The target is the crAss001_48 related protein from Providencia, or possibly one domain of it: MKNRNQQLLNDSALLDLRIRYLVKFIQSRVYQKLPDSEKGLFESQLYSMKTLSSILKMRVDIVNSGK

The starting binder is a nanobody (VHH), numbered sequentially along its chain: QVQLVESGGGLVQAGGSLRLSCAVSGRTFGISYLGWFRQAPGKEREFVATINVFLDLPLYADSVKGRFTISRDTAKNMVFLQMNSLKIEDTALYYCAVIVGKPFFGGYRPEQYDYWGQGTQVTVSS

Structure prediction before any mutation:
């Protein structure tokens, strides 16, 4: 139980760091020069990662509530 | 149909601040980007800032980074541009614009935008 809960917390935190890095890249001058198709894929990737992060945070909330 | 009405423009001294507002009405479902563009006399319309509504991610032109902030009030269908540390070269007609139905294509180019407001004039004096 504690190992699985700790792994969930670690996975959520790592994903949030990866999200921050991708956001910085999307906001960079280098990114602005990419073709629209590549921009679309990076933005879609970010959207998927944010959705997963939201789900992991809900799972963390369940663990914290003792469910 | 989407209607856009900008307000908050005016005359301001260099170094000053202005807050632009854009009221968005009509069929607002499916809006993916809300952005600001500007056009100085004799120049092409240029990107200022946009926000992707699905990512809640603001993007800025390099010339305004750190000085301008885009934000939105989703409950009131409003988008804002807070402009600080204004420079003479910021003088332009500022347009609010939206993209409908194309959620992940950057939002940097005027030709990507489907609906436009009439514009509000910002004049920065020395």

Nothing was measured experimentally; all structures and binding effects are computational predictions.

## Round 1

F54A removed a CDR2 ring that rested against target Y47. With F54A in place, the target was predicted to be engaged worse than by the starting design, which remained the incumbent. The model could not place the variant reliably. In this otherwise unchanged binder, a methyl group may have covered the tyrosine too poorly.

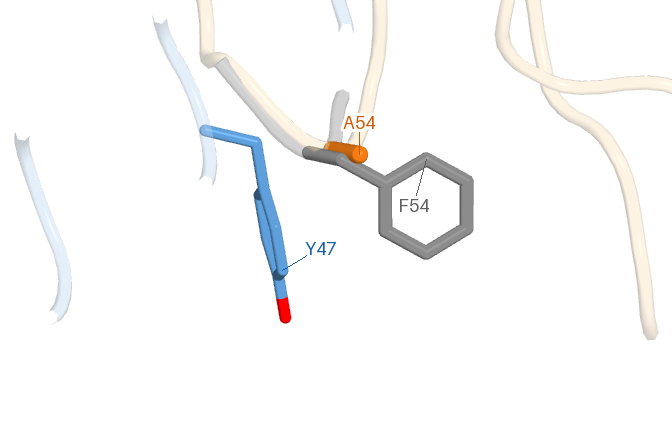
F54A beside target Y47, with the old side chain gray, the new one orange and target residues blue. Each close-up shows one of several predicted models, with close polar atoms joined by dashes; a bond that most other predictions lack is treated as absent in the text.

## Round 2

F54Y/L57N/Y108L/Q112L altered CDR2 and CDR3 together. Binder F54 had touched target Y47, L57 had lain against target I26 and Q27, Y108 had met target Q32 and K39, and Q112 had grazed target D36.

The set rendered the binder far less potent at binding the target in the prediction, and was dropped. No dependable pose emerged. A polar amide beside the target's hydrophobic I26 was a plausible liability, but this round could not separate the substitutions.

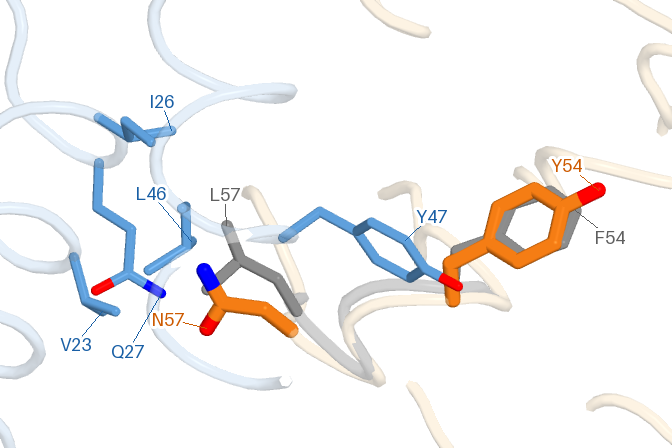
L57N and F54Y overlaid on the earlier pose, near target I26, Q27 and Y47.

## Round 3

Y33I/L59E/F104S/Y108F reached all three CDRs. Binder Y33 had hydrogen-bonded to target E43, and L59 had touched target I26 and Q27. Binder F104 had covered target G40, E43 and Y47, while Y108 had rested on target Q32 and K39.

The variant was predicted to bind the target far worse and was discarded. Its placement was uncertain. Losing a hydrogen-bond donor, putting a charge beside isoleucine and removing a broad ring could each have contributed.

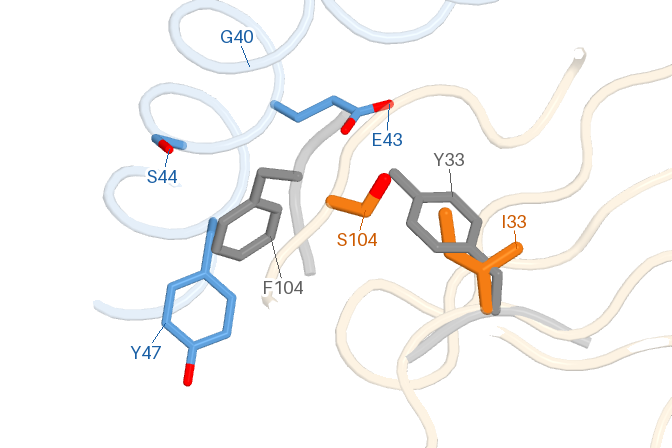
F104S and Y33I overlaid on the earlier pose, near target G40, E43, S44 and Y47.

## Round 4

L55F enlarged a CDR2 leucine that nestled among target E43, L46 and Y47, its backbone hydrogen-bonded to target K50. With L55F in place, modelled engagement of the target was far worse than the incumbent's, so leucine stayed.

No trustworthy complex was found. Both side chains are hydrophobic, which suggests that shape mattered: a rigid ring may not fit where a branched leucine did.

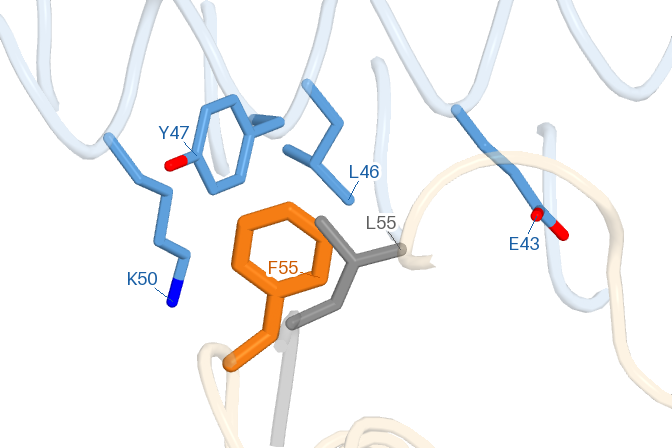
L55F among target E43, L46, Y47 and K50.

## Round 5

L55H/L57S/P103N/F105R introduced polar side chains throughout. Binder L55 had touched target E43, L46 and Y47, and L57 had touched target I26 and Q27. In CDR3, P103 had lacked a steady contact, while the F105 backbone had hydrogen-bonded to target E43.

These substitutions were predicted to render the binder far less potent, and none was kept. The binding mode was unresolved. Replacing both leucines probably left the target's nonpolar surface poorly matched, though the CDR3 changes may also have mattered.

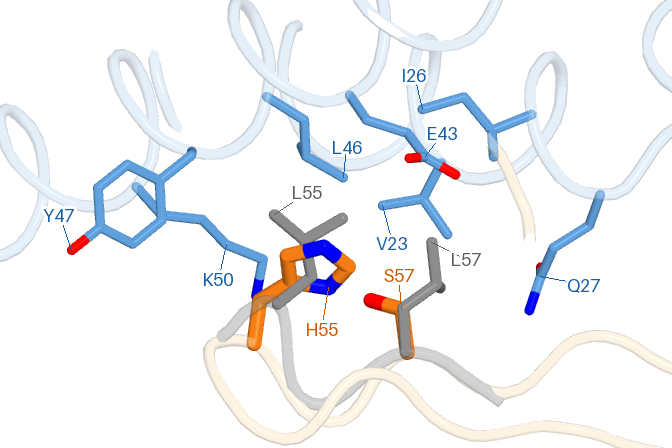
L55H and L57S overlaid on the earlier pose, near target I26, Q27, L46 and Y47.

## Round 6

F54L/L55F/L57S/Y108W changed the binder residues facing target Y47 (F54), target E43, L46 and Y47 (L55), target I26 and Q27 (L57), and target Q32 and K39 (Y108).

The variant bound the target far worse in the computation, leaving the incumbent unchanged. It could not be docked with confidence. L55F had already been costly alone and might have sufficed here, so little could be learned about its companions.

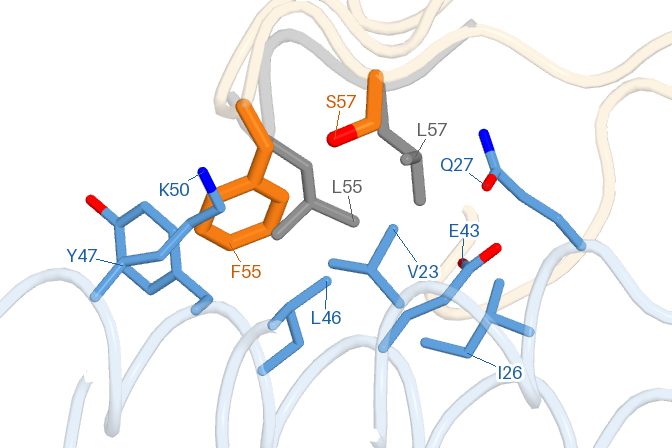
L55F and L57S overlaid on the earlier pose, near target I26, Q27, L46 and Y47.

## Round 7

L57N, by itself, replaced the leucine lying against target I26 and Q27 with a polar residue of similar size. With L57N in place, the target was predicted to be engaged far worse than by the incumbent, and the substitution was rejected.

The pose was again unreliable. An amide pays a price for leaving water, and an isoleucine side chain offers no hydrogen bond in return. This substitution alone could have accounted for round 2.

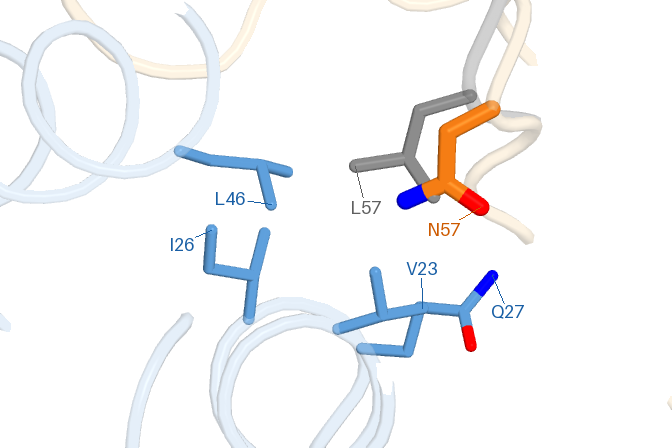
L57N overlaid on the earlier pose, near target V23, I26, Q27 and L46.

## Round 8

F54A/P58L/F105I/Q112N paired CDR2 and CDR3 changes. Binder F54 had touched target Y47, and Q112 had brushed target D36. The backbones of binder P58 and F105 had hydrogen-bonded to target Q27 and E43, respectively.

The combination rendered the binder more potent at binding the target, as modelled, and became the incumbent. Binder A54 still touched target Y47, and both backbone bonds survived. Binder N112 now hydrogen-bonded to target D36, and binder N52 to target E43. Meanwhile, binder L59 lost its packing against target Q27, and binder Y60 its backbone bond to target Q32.

Since F54A alone had lowered predicted binding, its companions apparently offset its cost or changed its surroundings. Removing the proline might have let CDR2 settle differently, but no substitution could be credited individually.

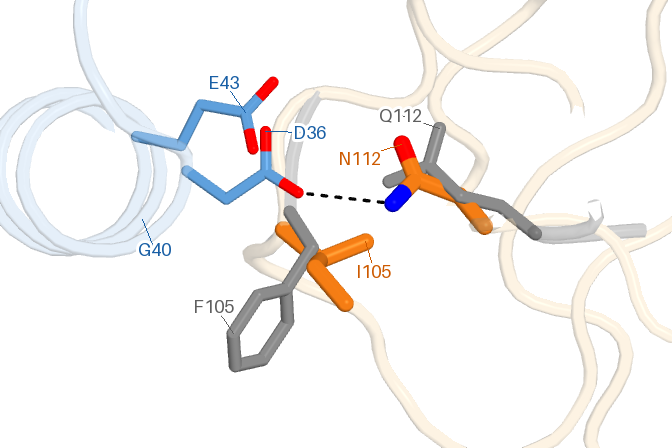
F105I and Q112N near target D36, G40 and E43.

## Round 9

L55F/G106N/Y108F/R109S changed the leucine facing target E43, L46 and Y47, along with part of CDR3. There, the G106 backbone had bonded to target E43, and R109 had formed a salt bridge with target D36. Binder Y108 had touched target Y31, Q32 and K39 and hydrogen-bonded to the backbone of target I26.

The variant was predicted to bind the target far worse than the incumbent and was set aside. No clear pose was obtained. L55F was again a suspect, as was losing the positive charge opposite target D36.

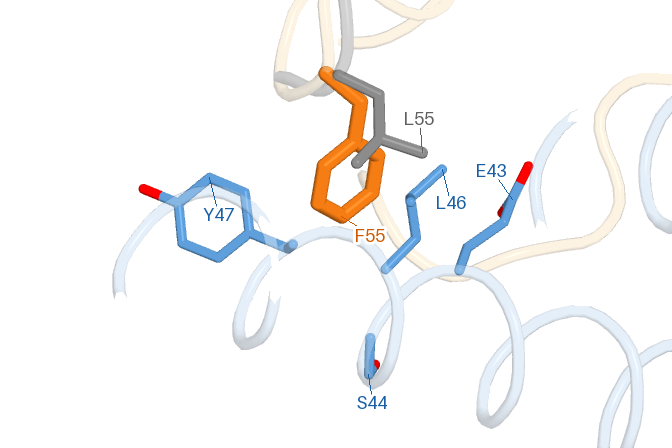
L55F overlaid on the earlier pose, near target E43, S44, L46 and Y47.

## Round 10

N112Q restored the original glutamine in CDR3, where asparagine had hydrogen-bonded to target D36. With N112Q in place, the target was predicted to be engaged better than by the incumbent, and this variant took over.

Binder Q112 kept the bond to target D36, and the backbone of framework Y60 regained its bond to target Q32. The longer side chain may have reached the aspartate with less strain. The result suggested that round 8 owed its gain to F54A/P58L/F105I, which were all carried forward.

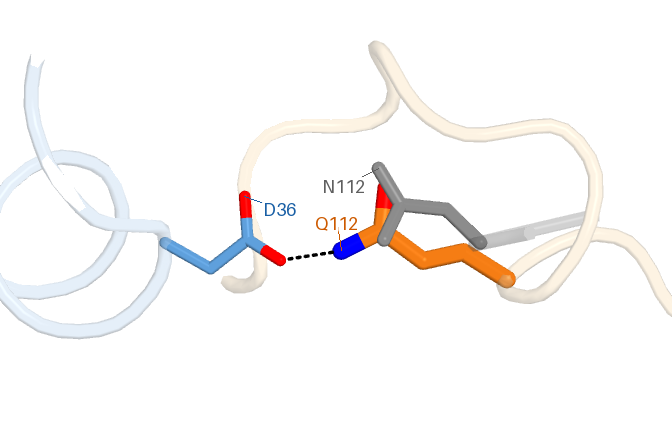
N112Q beside target D36.

## Round 11

Y33K/L55V/L59Y/F104Y changed three binder residues around target E43: Y33, which hydrogen-bonded to it; L55, which also touched target L46 and Y47; and F104, which also covered target G40, S44 and Y47. Binder L59 had only skimmed target I26, Q27 and E43.

The set rendered the binder far less potent in the model and was not adopted. Its position on the target was doubtful. Valine may have been too short to fill leucine's place, and any attraction between lysine and the target glutamate apparently did not compensate.

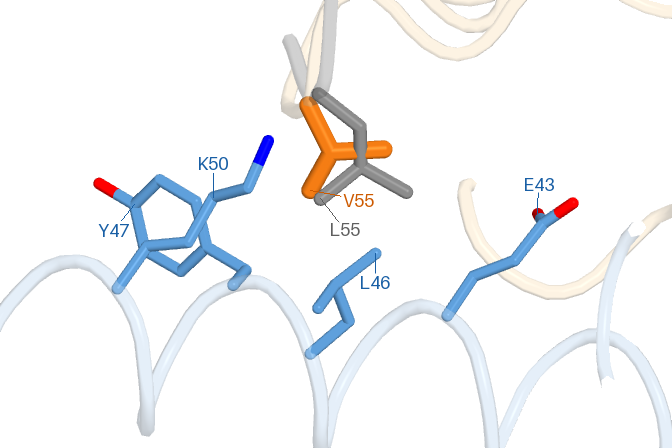
L55V among target E43, L46, Y47 and K50.

## Round 12

Y33R/L57M/G106Y/R109Q changed binder Y33 and G106, both hydrogen-bonded to target E43, the glycine through its backbone. Binder L57 had touched target Q27, and R109 had lain against target D36 in a salt bridge.

The variant was computed to bind the target far worse, so the incumbent stood. No convincing arrangement emerged. Tyrosine could have crowded the close approach that glycine allowed, and glutamine could not form the salt bridge, but neither effect was isolated.

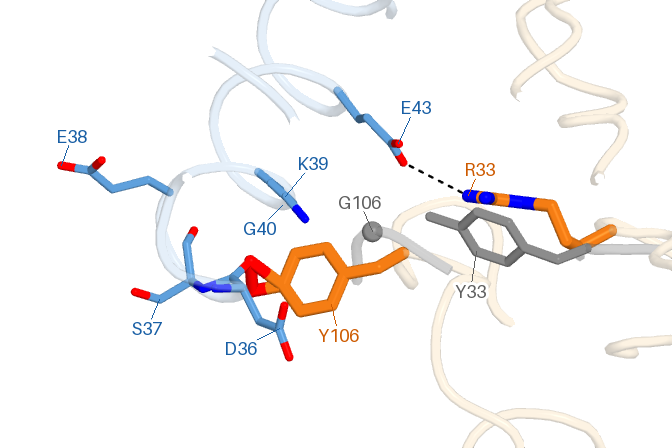
G106Y and Y33R near target D36, K39, G40 and E43.

## Round 13

A54F/L58P/I105F/Y108T amounted to the starting sequence plus Y108T. Binder A54 had touched target Y47, the L58 and I105 backbones had bonded to target Q27 and E43, and Y108 had rested on target Q32 and K39.

With these substitutions in place, predicted engagement was far worse than the incumbent's, and they were abandoned. The restored residues kept their positions' contacts, while binder T108 hydrogen-bonded to target K39 in place of the tyrosine's packing. Binder N52 lost its bond to target E43. Binder Y33 gained packing against target E43, and L59 against target I26 and Q27.

The contacts did not readily explain so large a drop. Undoing the earlier gains and shrinking the side chain at 108 may both have contributed.

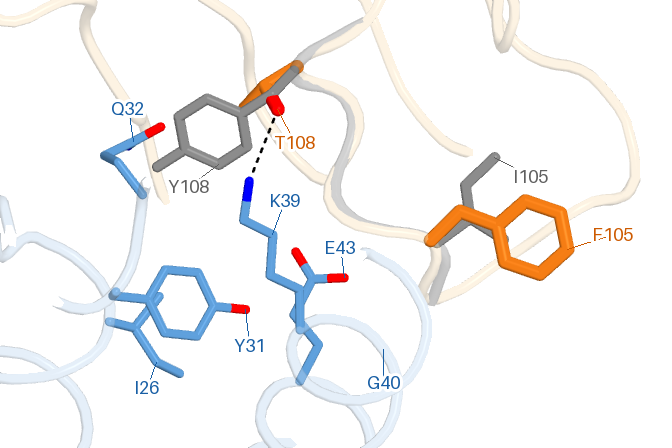
Y108T and I105F near target Q32, K39, G40 and E43.

## Round 14

Y33S/F104M/G106R/Y108R removed three aromatic rings and a glycine. Binder Y33 and the G106 backbone had bonded to target E43. Binder F104 had covered target G40, E43, S44 and Y47, and Y108 had met target Q32 and K39.

The substitutions were predicted to render the binder far less potent and were discarded. The complex was poorly defined. Possible causes included lost packing, crowding at binder position 106 and repulsion between binder R108 and target K39.

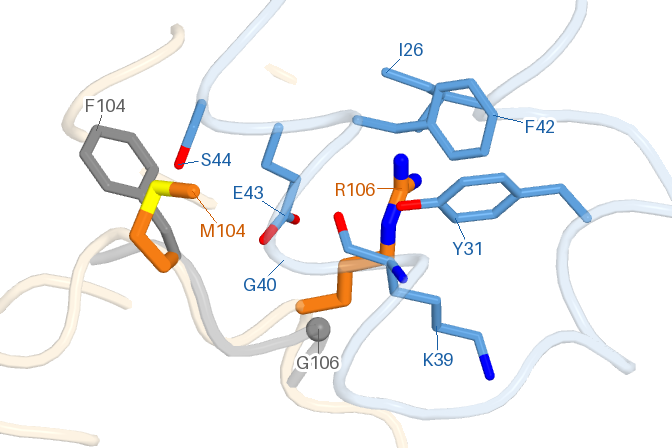
F104M and G106R overlaid on the earlier pose, near target K39, G40, E43 and S44.

## Round 15

F104I exchanged the CDR3 ring spanning target G40, E43, S44 and Y47 for a branched aliphatic side chain. The F104I variant was predicted to bind the target far worse, so phenylalanine stayed.

The model gave no reliable placement. Glycine and serine leave a shallow patch on a helix, which a flat ring probably covered better than isoleucine could. That would also fit the earlier serine and methionine variants.

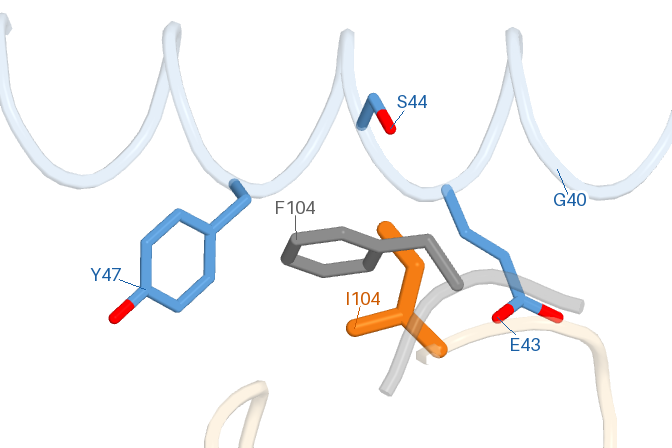
F104I against target G40, E43, S44 and Y47.

## Round 16

N52I/K102R/I105S/Y108I changed binder N52 and I105, both hydrogen-bonded to target E43, the latter through its backbone. Binder K102 had made no lasting contact, and Y108 had rested on target Q32 and K39.

With this set in place, the target was predicted to be engaged better than by the incumbent, which it replaced. Binder I52 now lay against target E43, and I108 preserved the contacts with target Q32 and K39. Binder R102 still had no steady partner, and S105 only brushed target D36, G40 and E43. Binder Y33 gained packing against target E43, and L59 against target I26 and Q27.

Closer nonpolar contact may have outweighed the lost hydrogen bonds, although similar gains at Y33 and L59 had not rescued round 13. No single substitution could be credited.

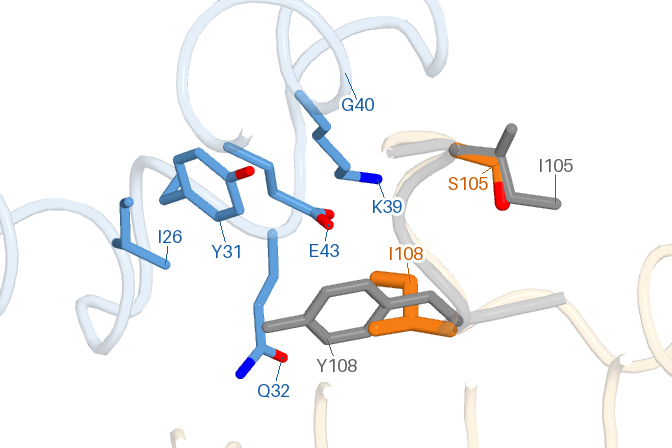
Y108I and I105S near target Q32, K39, G40 and E43.

## The resulting design

The round 16 variant was the best overall. It differed from the start by N52I/F54A/P58L/K102R/F105S/Y108I, had a confidently modelled interface and was predicted to bind far better.

Its sequence was: QVQLVESGGGLVQAGGSLRLSCAVSGRTFGISYLGWFRQAPGKEREFVATIIVALDLLLYADSVKGRFTISRDTAKNMVFLQMNSLKIEDTALYYCAVIVGRPFSGGIRPEQYDYWGQGTQVTVSS

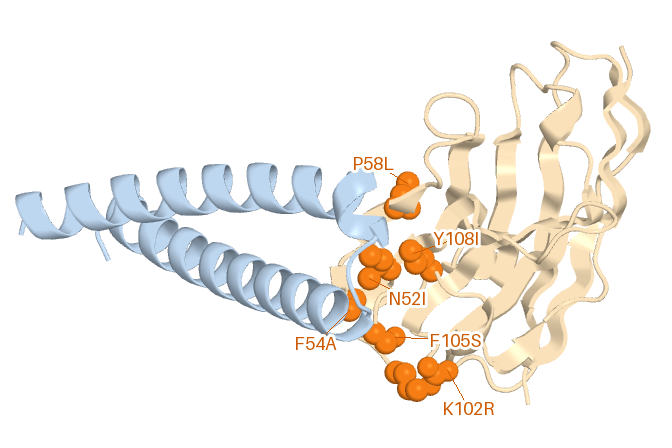
The final complex, with the target pale blue, the binder pale orange and side chains differing from the start as orange spheres.

## What the predictions favor

On this helical surface, the predictions favored leucine at binder 55 against target L46 and Y47, leucine at 57 against target I26 and Q27, and phenylalanine at 104 over target G40, S44 and Y47. Single substitutions gave the clearest warnings: avoid a bulky ring at 55, a polar amide at 57 and a branched replacement for the ring at 104. Opposite target D36, glutamine at binder 112 was preferred to asparagine.

Other features persisted without being tested alone. Binder Y33 and the G106 backbone hydrogen-bonded to target E43, binder L59 covered target I26 and Q27, and binder R109 paired with target D36. From the framework, D62 formed a salt bridge with target R29, while Y60 and K65 bonded to target Q32 and Q27.

Binder positions 52, 54, 58, 105 and 108 left more room for change in the right combinations. The best design used aliphatic side chains at 52, 54, 58 and 108 and serine at 105, though alanine at 54 was favored only alongside other substitutions.